# Nanobody mutations against a dinitrogenase iron-molybdenum cofactor biosynthesis protein

The target is a dinitrogenase iron-molybdenum cofactor biosynthesis protein from a Micrarchaeota archaeon.

Target sequence: MKAIVPSQTPSMDSKLSPVFGRCPYFMLVEIEGGKVVGNTAVPNEAANQQGGAGVAAAQAAHDQGATTLIAGTVGPKAFSALESFGIEVYDSTSGTVQENVDAFLQGKLPKANPGSHAGFLKK

Starting nanobody, numbered sequentially like the target: QVQLVESGGGLVQAGGSLRLSCAASGFTDGIYWMYWYRQAPGKEREWVAAIEDPFGDTEYADSVKGRFTISRDNAKNTVYLQMNSLKPEDTAVYYCYVYLGGKYWGQGTQVTVSA

Folding the sequences together gives this model.
């Protein structure tokens, strides 16, 4: 499987970017048998785009073959695009890309569900 | 304790303007996306606008694009929704929303647009 992670620098030791659509880099992490078997960094071509950066980043994640995104927050249109591509989104925690990937592999990251439900007002 | 408090709702004539505020407090991490949703009587809640911190990217539902502007005060954890060229169909309770390890909703502020 391949996870994609927004990062501040092109390193597994980087802090995650606080944003998805305009992050400087994506770390692409290859996972086999519950272990990291490879990683690459790519610059995010959408970072300087005028409008639609989140959707463009979601398209780029799909084109890279990612099945999983680990991120802080994701805009509503980007989230819809990721869902349509079958990319599962998990909420990141503080720390590095490596620490977040390890937490994901341990089942410690919750699956994200921003903006798709009005659940707190269902009464 | 995350708290979201909306204000600025009211009654306005069609074509008029209102500015909503959402003050956020109690977060231990930053807020990266803040949202406005609205719910008209008898309808499901719908997304209206969102703003990304720190880059300030904005996204709008098609029904409000060009009329509504979401913004953020960089000195405060406060998000604004400037609503111009209001229409009767904009009548709803407007909610501030954030997703940060959980779903957090404000209590809402009523906007009523008369013909």

All structures here are computed, so every effect on binding is a prediction rather than a measurement.

## D57Q

D57Q produces weaker predicted binding than the starting design, which serves as the reference. In the binder's CDR2, D57 forms a salt bridge with target R22, whereas the glutamine design has no reliable pose. Losing the charge that complements the arginine is the likely cause.

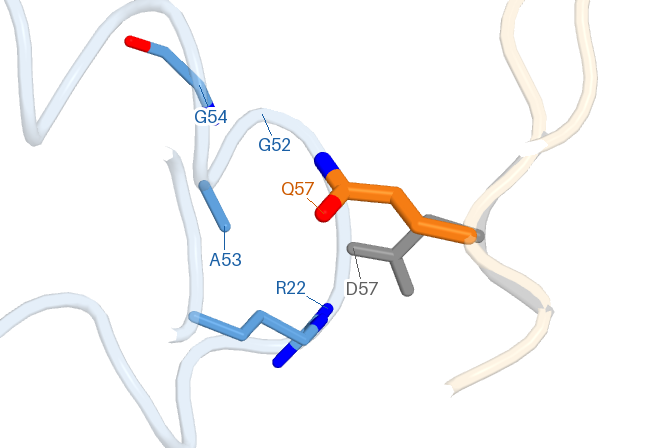
D57Q overlaid on the earlier pose near target R22, G52, A53 and G54, with the old side chain gray, the new one orange and target residues blue. These views use one predicted model apiece and draw its polar contacts as dashes; the text follows the consensus of the predictions, so the two can differ.

## Y97V

According to the prediction, Y97V makes the binder worse at holding the target. Y97, in CDR3, only grazes target N113, P114 and G115, yet valine leaves the binding geometry uncertain. Such light contacts do not readily explain the loss.

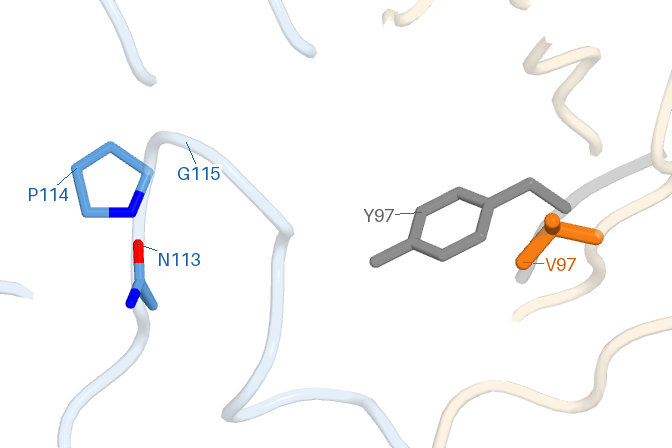
Y97V beside target N113, P114 and G115.

## Y97W

The computed call for Y97W is essentially no change, and the reference keeps tyrosine. Tryptophan packs against target F120. Binder K103 gains a salt bridge to target D91, while binder Y99 trades its contacts with D91 and A112 for G72 and T73. These exchanges may cancel out.

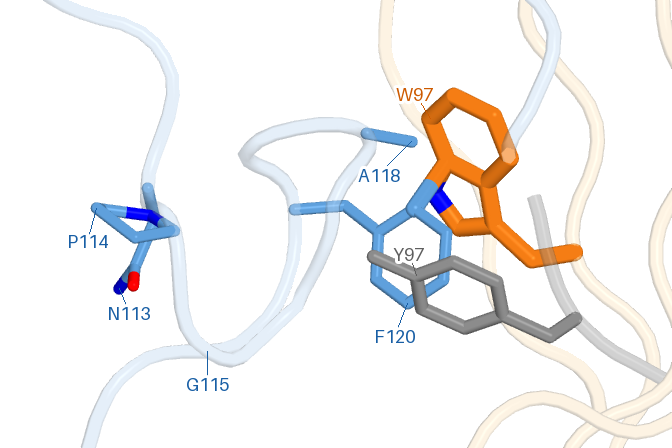
Y97W with target N113, P114, G115, A118 and F120.

## Y35K

Relative to the reference, Y35K is predicted to give a poorer binder. Y35, in CDR1, hydrogen-bonds to the backbone of target V74 and rests against P76. With lysine, no dependable pose emerges, perhaps because a charge is costly to bury beside these nonpolar residues.

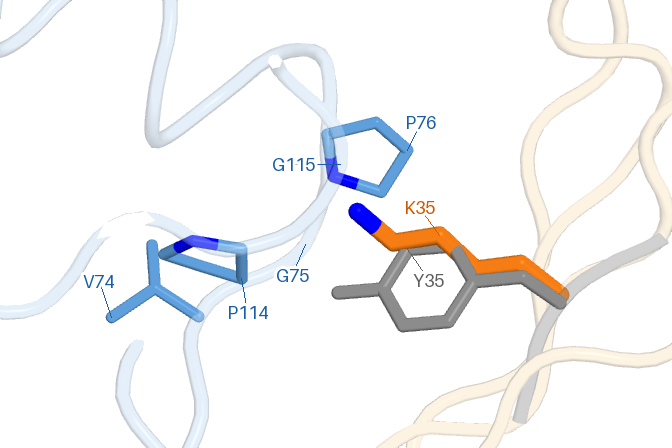
Y35K overlaid on the earlier pose near target V74, G75, P76, P114 and G115.

## Y35Q

Y35Q produces much tighter predicted binding, and this design becomes the reference. Glutamine keeps the contact with target P76 but gives up the V74 hydrogen bond. The pose shifts, and binder W33 leaves target T73. The contacts alone do not explain the gain; a smaller, uncharged side chain may let the binder settle better, without the charge penalty suspected for lysine.

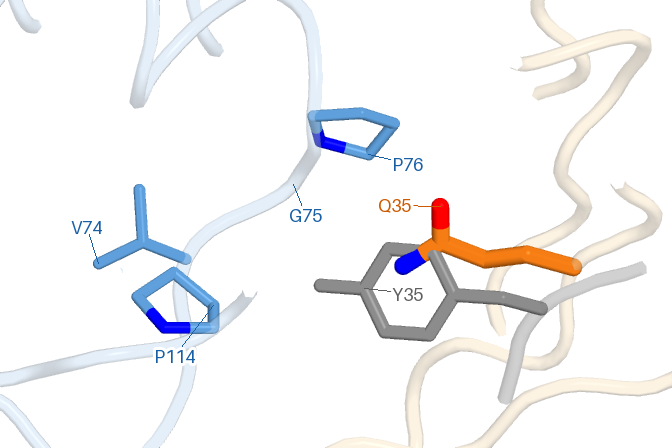
Y35Q beside target V74, G75, P76 and P114.

## Y99A

According to the prediction, Y99A makes the binder far worse at holding the target. In CDR3, Y99 hydrogen-bonds to target D91 and the N113 backbone while packing against both residues and P114. Alanine merely brushes T73, and the pose changes, suggesting that the tyrosine anchors this loop.

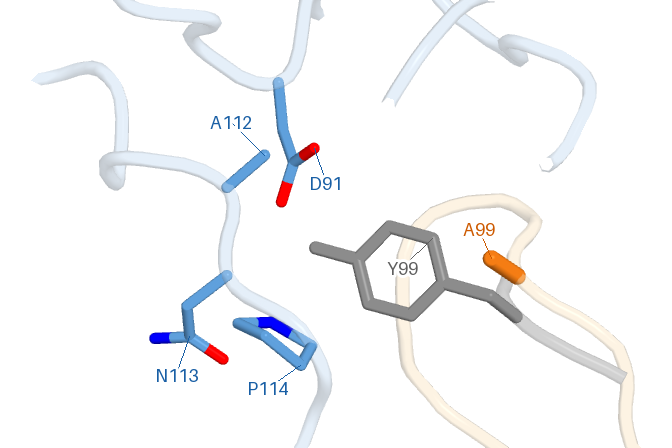
Y99A with target D91, A112, N113 and P114.

## K103S

The computed call for K103S is a gain, and it joins Y35Q in the reference. The CDR3 lysine packs against target N113, whereas serine lightly touches N113, G115 and S116. Binder Y97 now packs against G115, so the shorter side chain may let CDR3 sit closer to this target loop.

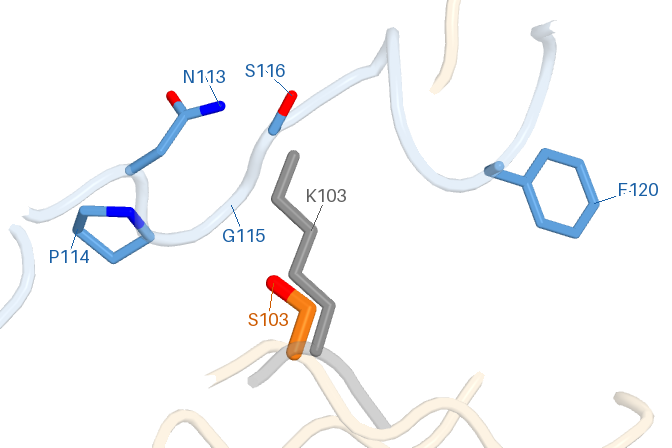
K103S near target N113, P114, G115, S116 and F120.

## G101K

Relative to the reference, G101K is predicted to give a better binder, and it is carried forward too. The CDR3 glycine skims target D91; lysine extends that light contact to S92 and T93. Binder F55 also gains packing against target V19. Attraction to the acidic D91 could help, although no salt bridge appears.

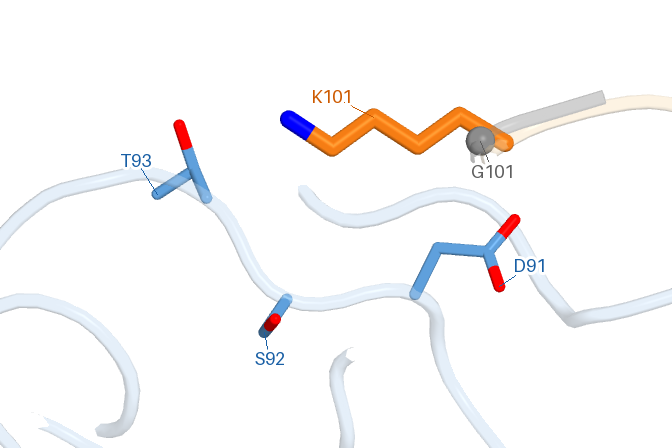
G101K near target D91, S92 and T93.

## Y99D

Y99D produces much weaker predicted binding. The tyrosine's hydrogen bonds and its packing along target D91 and A112 to P114 give way to a faint touch on S116. The binder shifts, its I31 replacing Y32 against target P18, V19 and T73. Like alanine, aspartate lacks the ring's reach, and it may also repel D91.

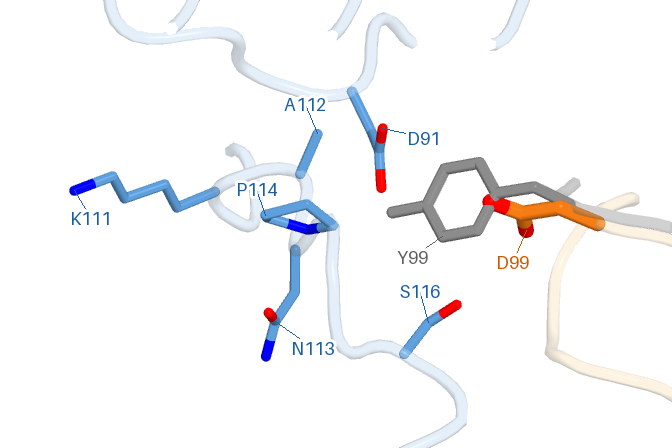
Y99D with target D91, K111, A112, N113, P114 and S116.

## Y97F

According to the prediction, Y97F makes the binder worse at holding the target. In the current reference, Y97 packs against target G115 and hydrogen-bonds to its backbone. Phenylalanine packs against P114 and G115 but cannot make that bond, which points to a useful role for the hydroxyl. The backbone of binder Y60 also loses its hydrogen bond to target K77.

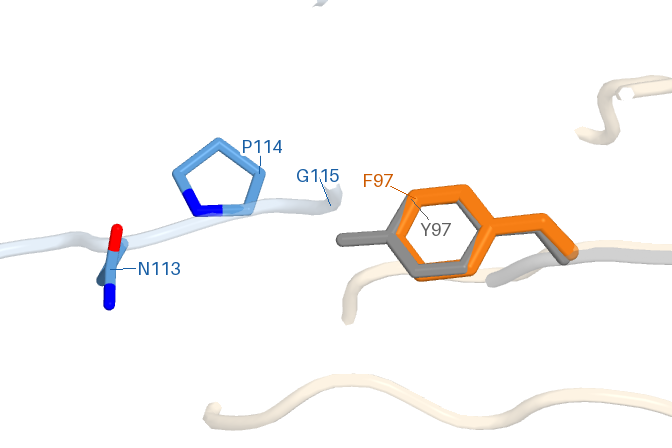
Y97F beside target N113, P114 and G115.

## L100E

The computed call for L100E is no real change, so leucine stays. This CDR3 residue only grazes target T73, and glutamate finds no lasting partner. Binder R45 picks up target H117 without evident benefit. Position 100 seems peripheral enough to tolerate a charge.

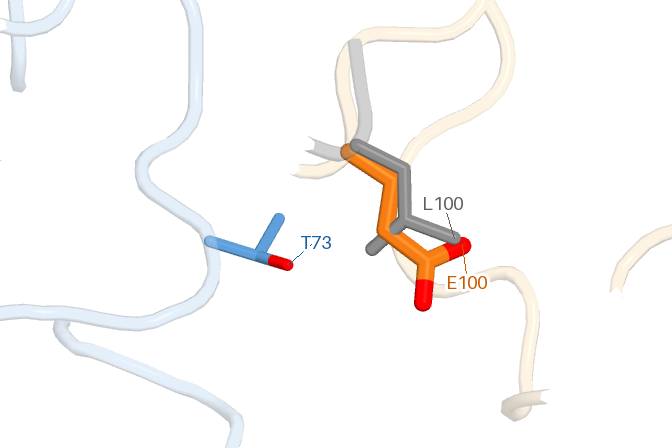
L100E near target T73.

## Y97L

Relative to the reference, Y97L is predicted to give a poorer binder. Leucine loses the hydrogen bond to target G115 and scarcely reaches that residue. Binder R45 and Y95 gain packing on target F120, but binder F55 loses target V19. Taken with valine, phenylalanine and tryptophan, this suggests that position 97 suits a large aromatic side chain bearing a polar group.

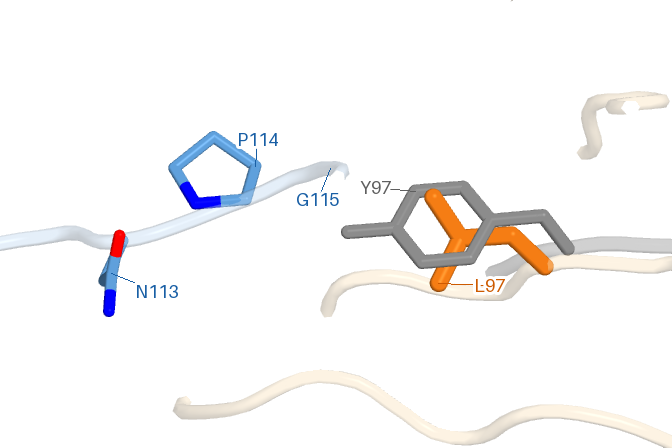
Y97L beside target N113, P114 and G115.

## Y32N

Y32N leaves predicted binding about the same and is not adopted. In CDR1, tyrosine lies against target P18, V19 and T73. Asparagine packs against T73 alone but adds a hydrogen bond to it, which plausibly offsets the lost nonpolar contact.

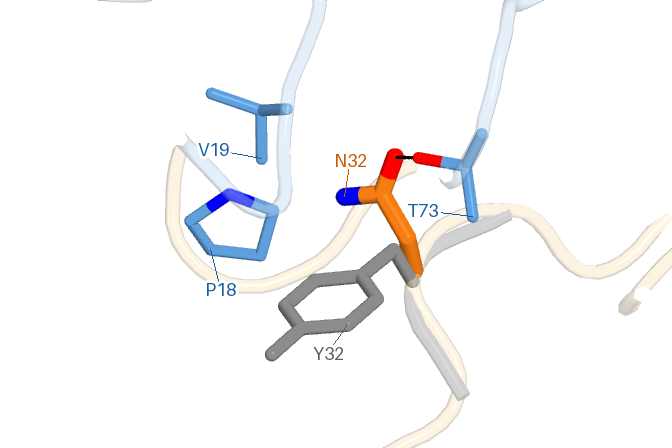
Y32N with target P18, V19 and T73.

## Y99W

According to the prediction, Y99W makes the binder far worse at holding the target. Tryptophan still hydrogen-bonds to target D91, packs against T73, V74, F79, V89, A112 and P114, and bonds to T73 through its own backbone. However, the hydrogen bond to N113 disappears and the pose shifts, costing binder Y32 its contact with T73 and binder Y60 its bond to K77. The larger ring may fit only by displacing the rest of the interface.

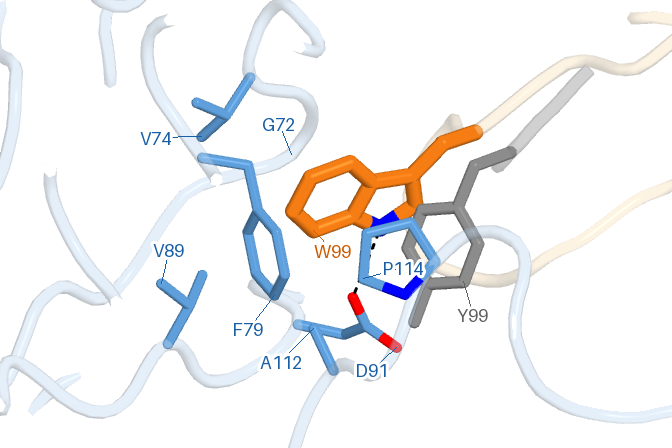
Y99W among target G72, V74, F79, V89, D91, A112 and P114.

## A50Y

The computed call for A50Y is a large loss. In CDR2, alanine sits against target P76, and tyrosine reaches both P76 and K77. The binder moves, gaining contacts that include a salt bridge from its E59 to K77, but its W47 leaves P76 and K77 and its Y32 leaves T73. There is probably too little room here for a ring.

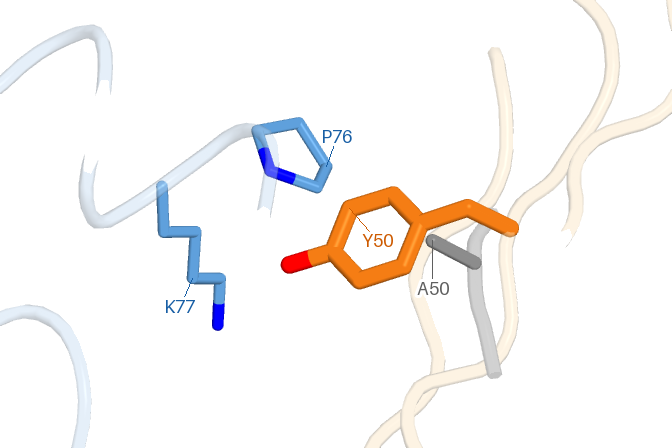
A50Y against target P76 and K77.

## E52D

Relative to the reference, E52D is predicted to give an equivalent binder, so glutamate remains. This CDR2 residue only brushes target V19, and the shorter aspartate makes no persistent contact. The glutamate's extra reach appears to contribute little.

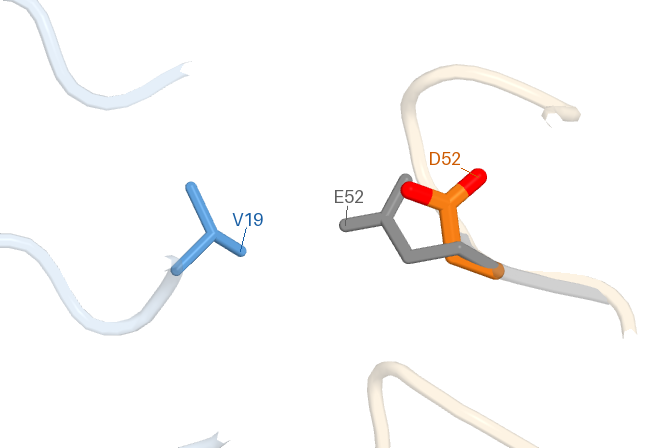
E52D near target V19.

## Y35Q/G101K/K103S

The best design overall carries Y35Q/G101K/K103S. It is predicted to bind far better than the starting nanobody, and its interface is modelled with confidence.

Final sequence: QVQLVESGGGLVQAGGSLRLSCAASGFTDGIYWMQWYRQAPGKEREWVAAIEDPFGDTEYADSVKGRFTISRDNAKNTVYLQMNSLKPEDTAVYYCYVYLKGSYWGQGTQVTVSA

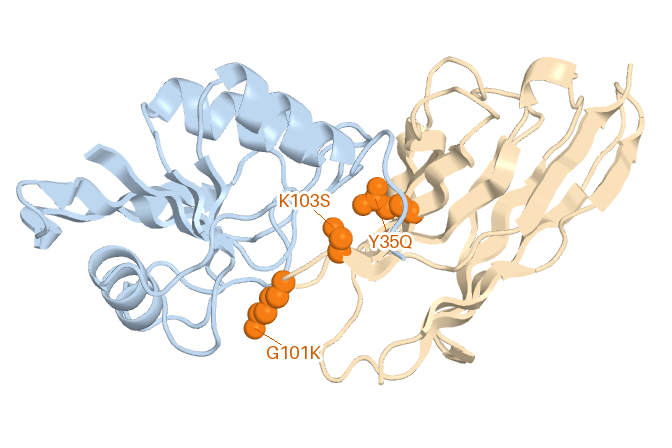
The final complex, with the target pale blue, the binder pale orange and the Y35Q/G101K/K103S side chains as orange spheres.

## What the target wants from a binder

The predictions favor a close fit around target P76 and K77, supplied by binder W33, Q35, W47, A50, E59 and Y60. Position 35 does best with neutral glutamine, ahead of tyrosine and lysine, and position 50 prefers small alanine to a bulky ring.

Along target D91 and A112 to G115, they favor tyrosines that combine packing with hydrogen bonding. Binder Y99 is the most demanding, as alanine, aspartate and tryptophan all fare far worse. Position 97 favors tyrosine over purely hydrophobic side chains, with tryptophan tolerated in the starting design. Nearby, serine at 103 and lysine at 101 each improve predicted binding despite only light contact.

Target R22 appears to want an acidic partner at binder 57, with F55 packing alongside. Binder positions 32, 52 and 100 each tolerate the replacement tried. The predictions argue against neutralizing D57, putting a positive charge at 35, or enlarging 50 or 99, where added local contacts come with a shifted pose and losses elsewhere.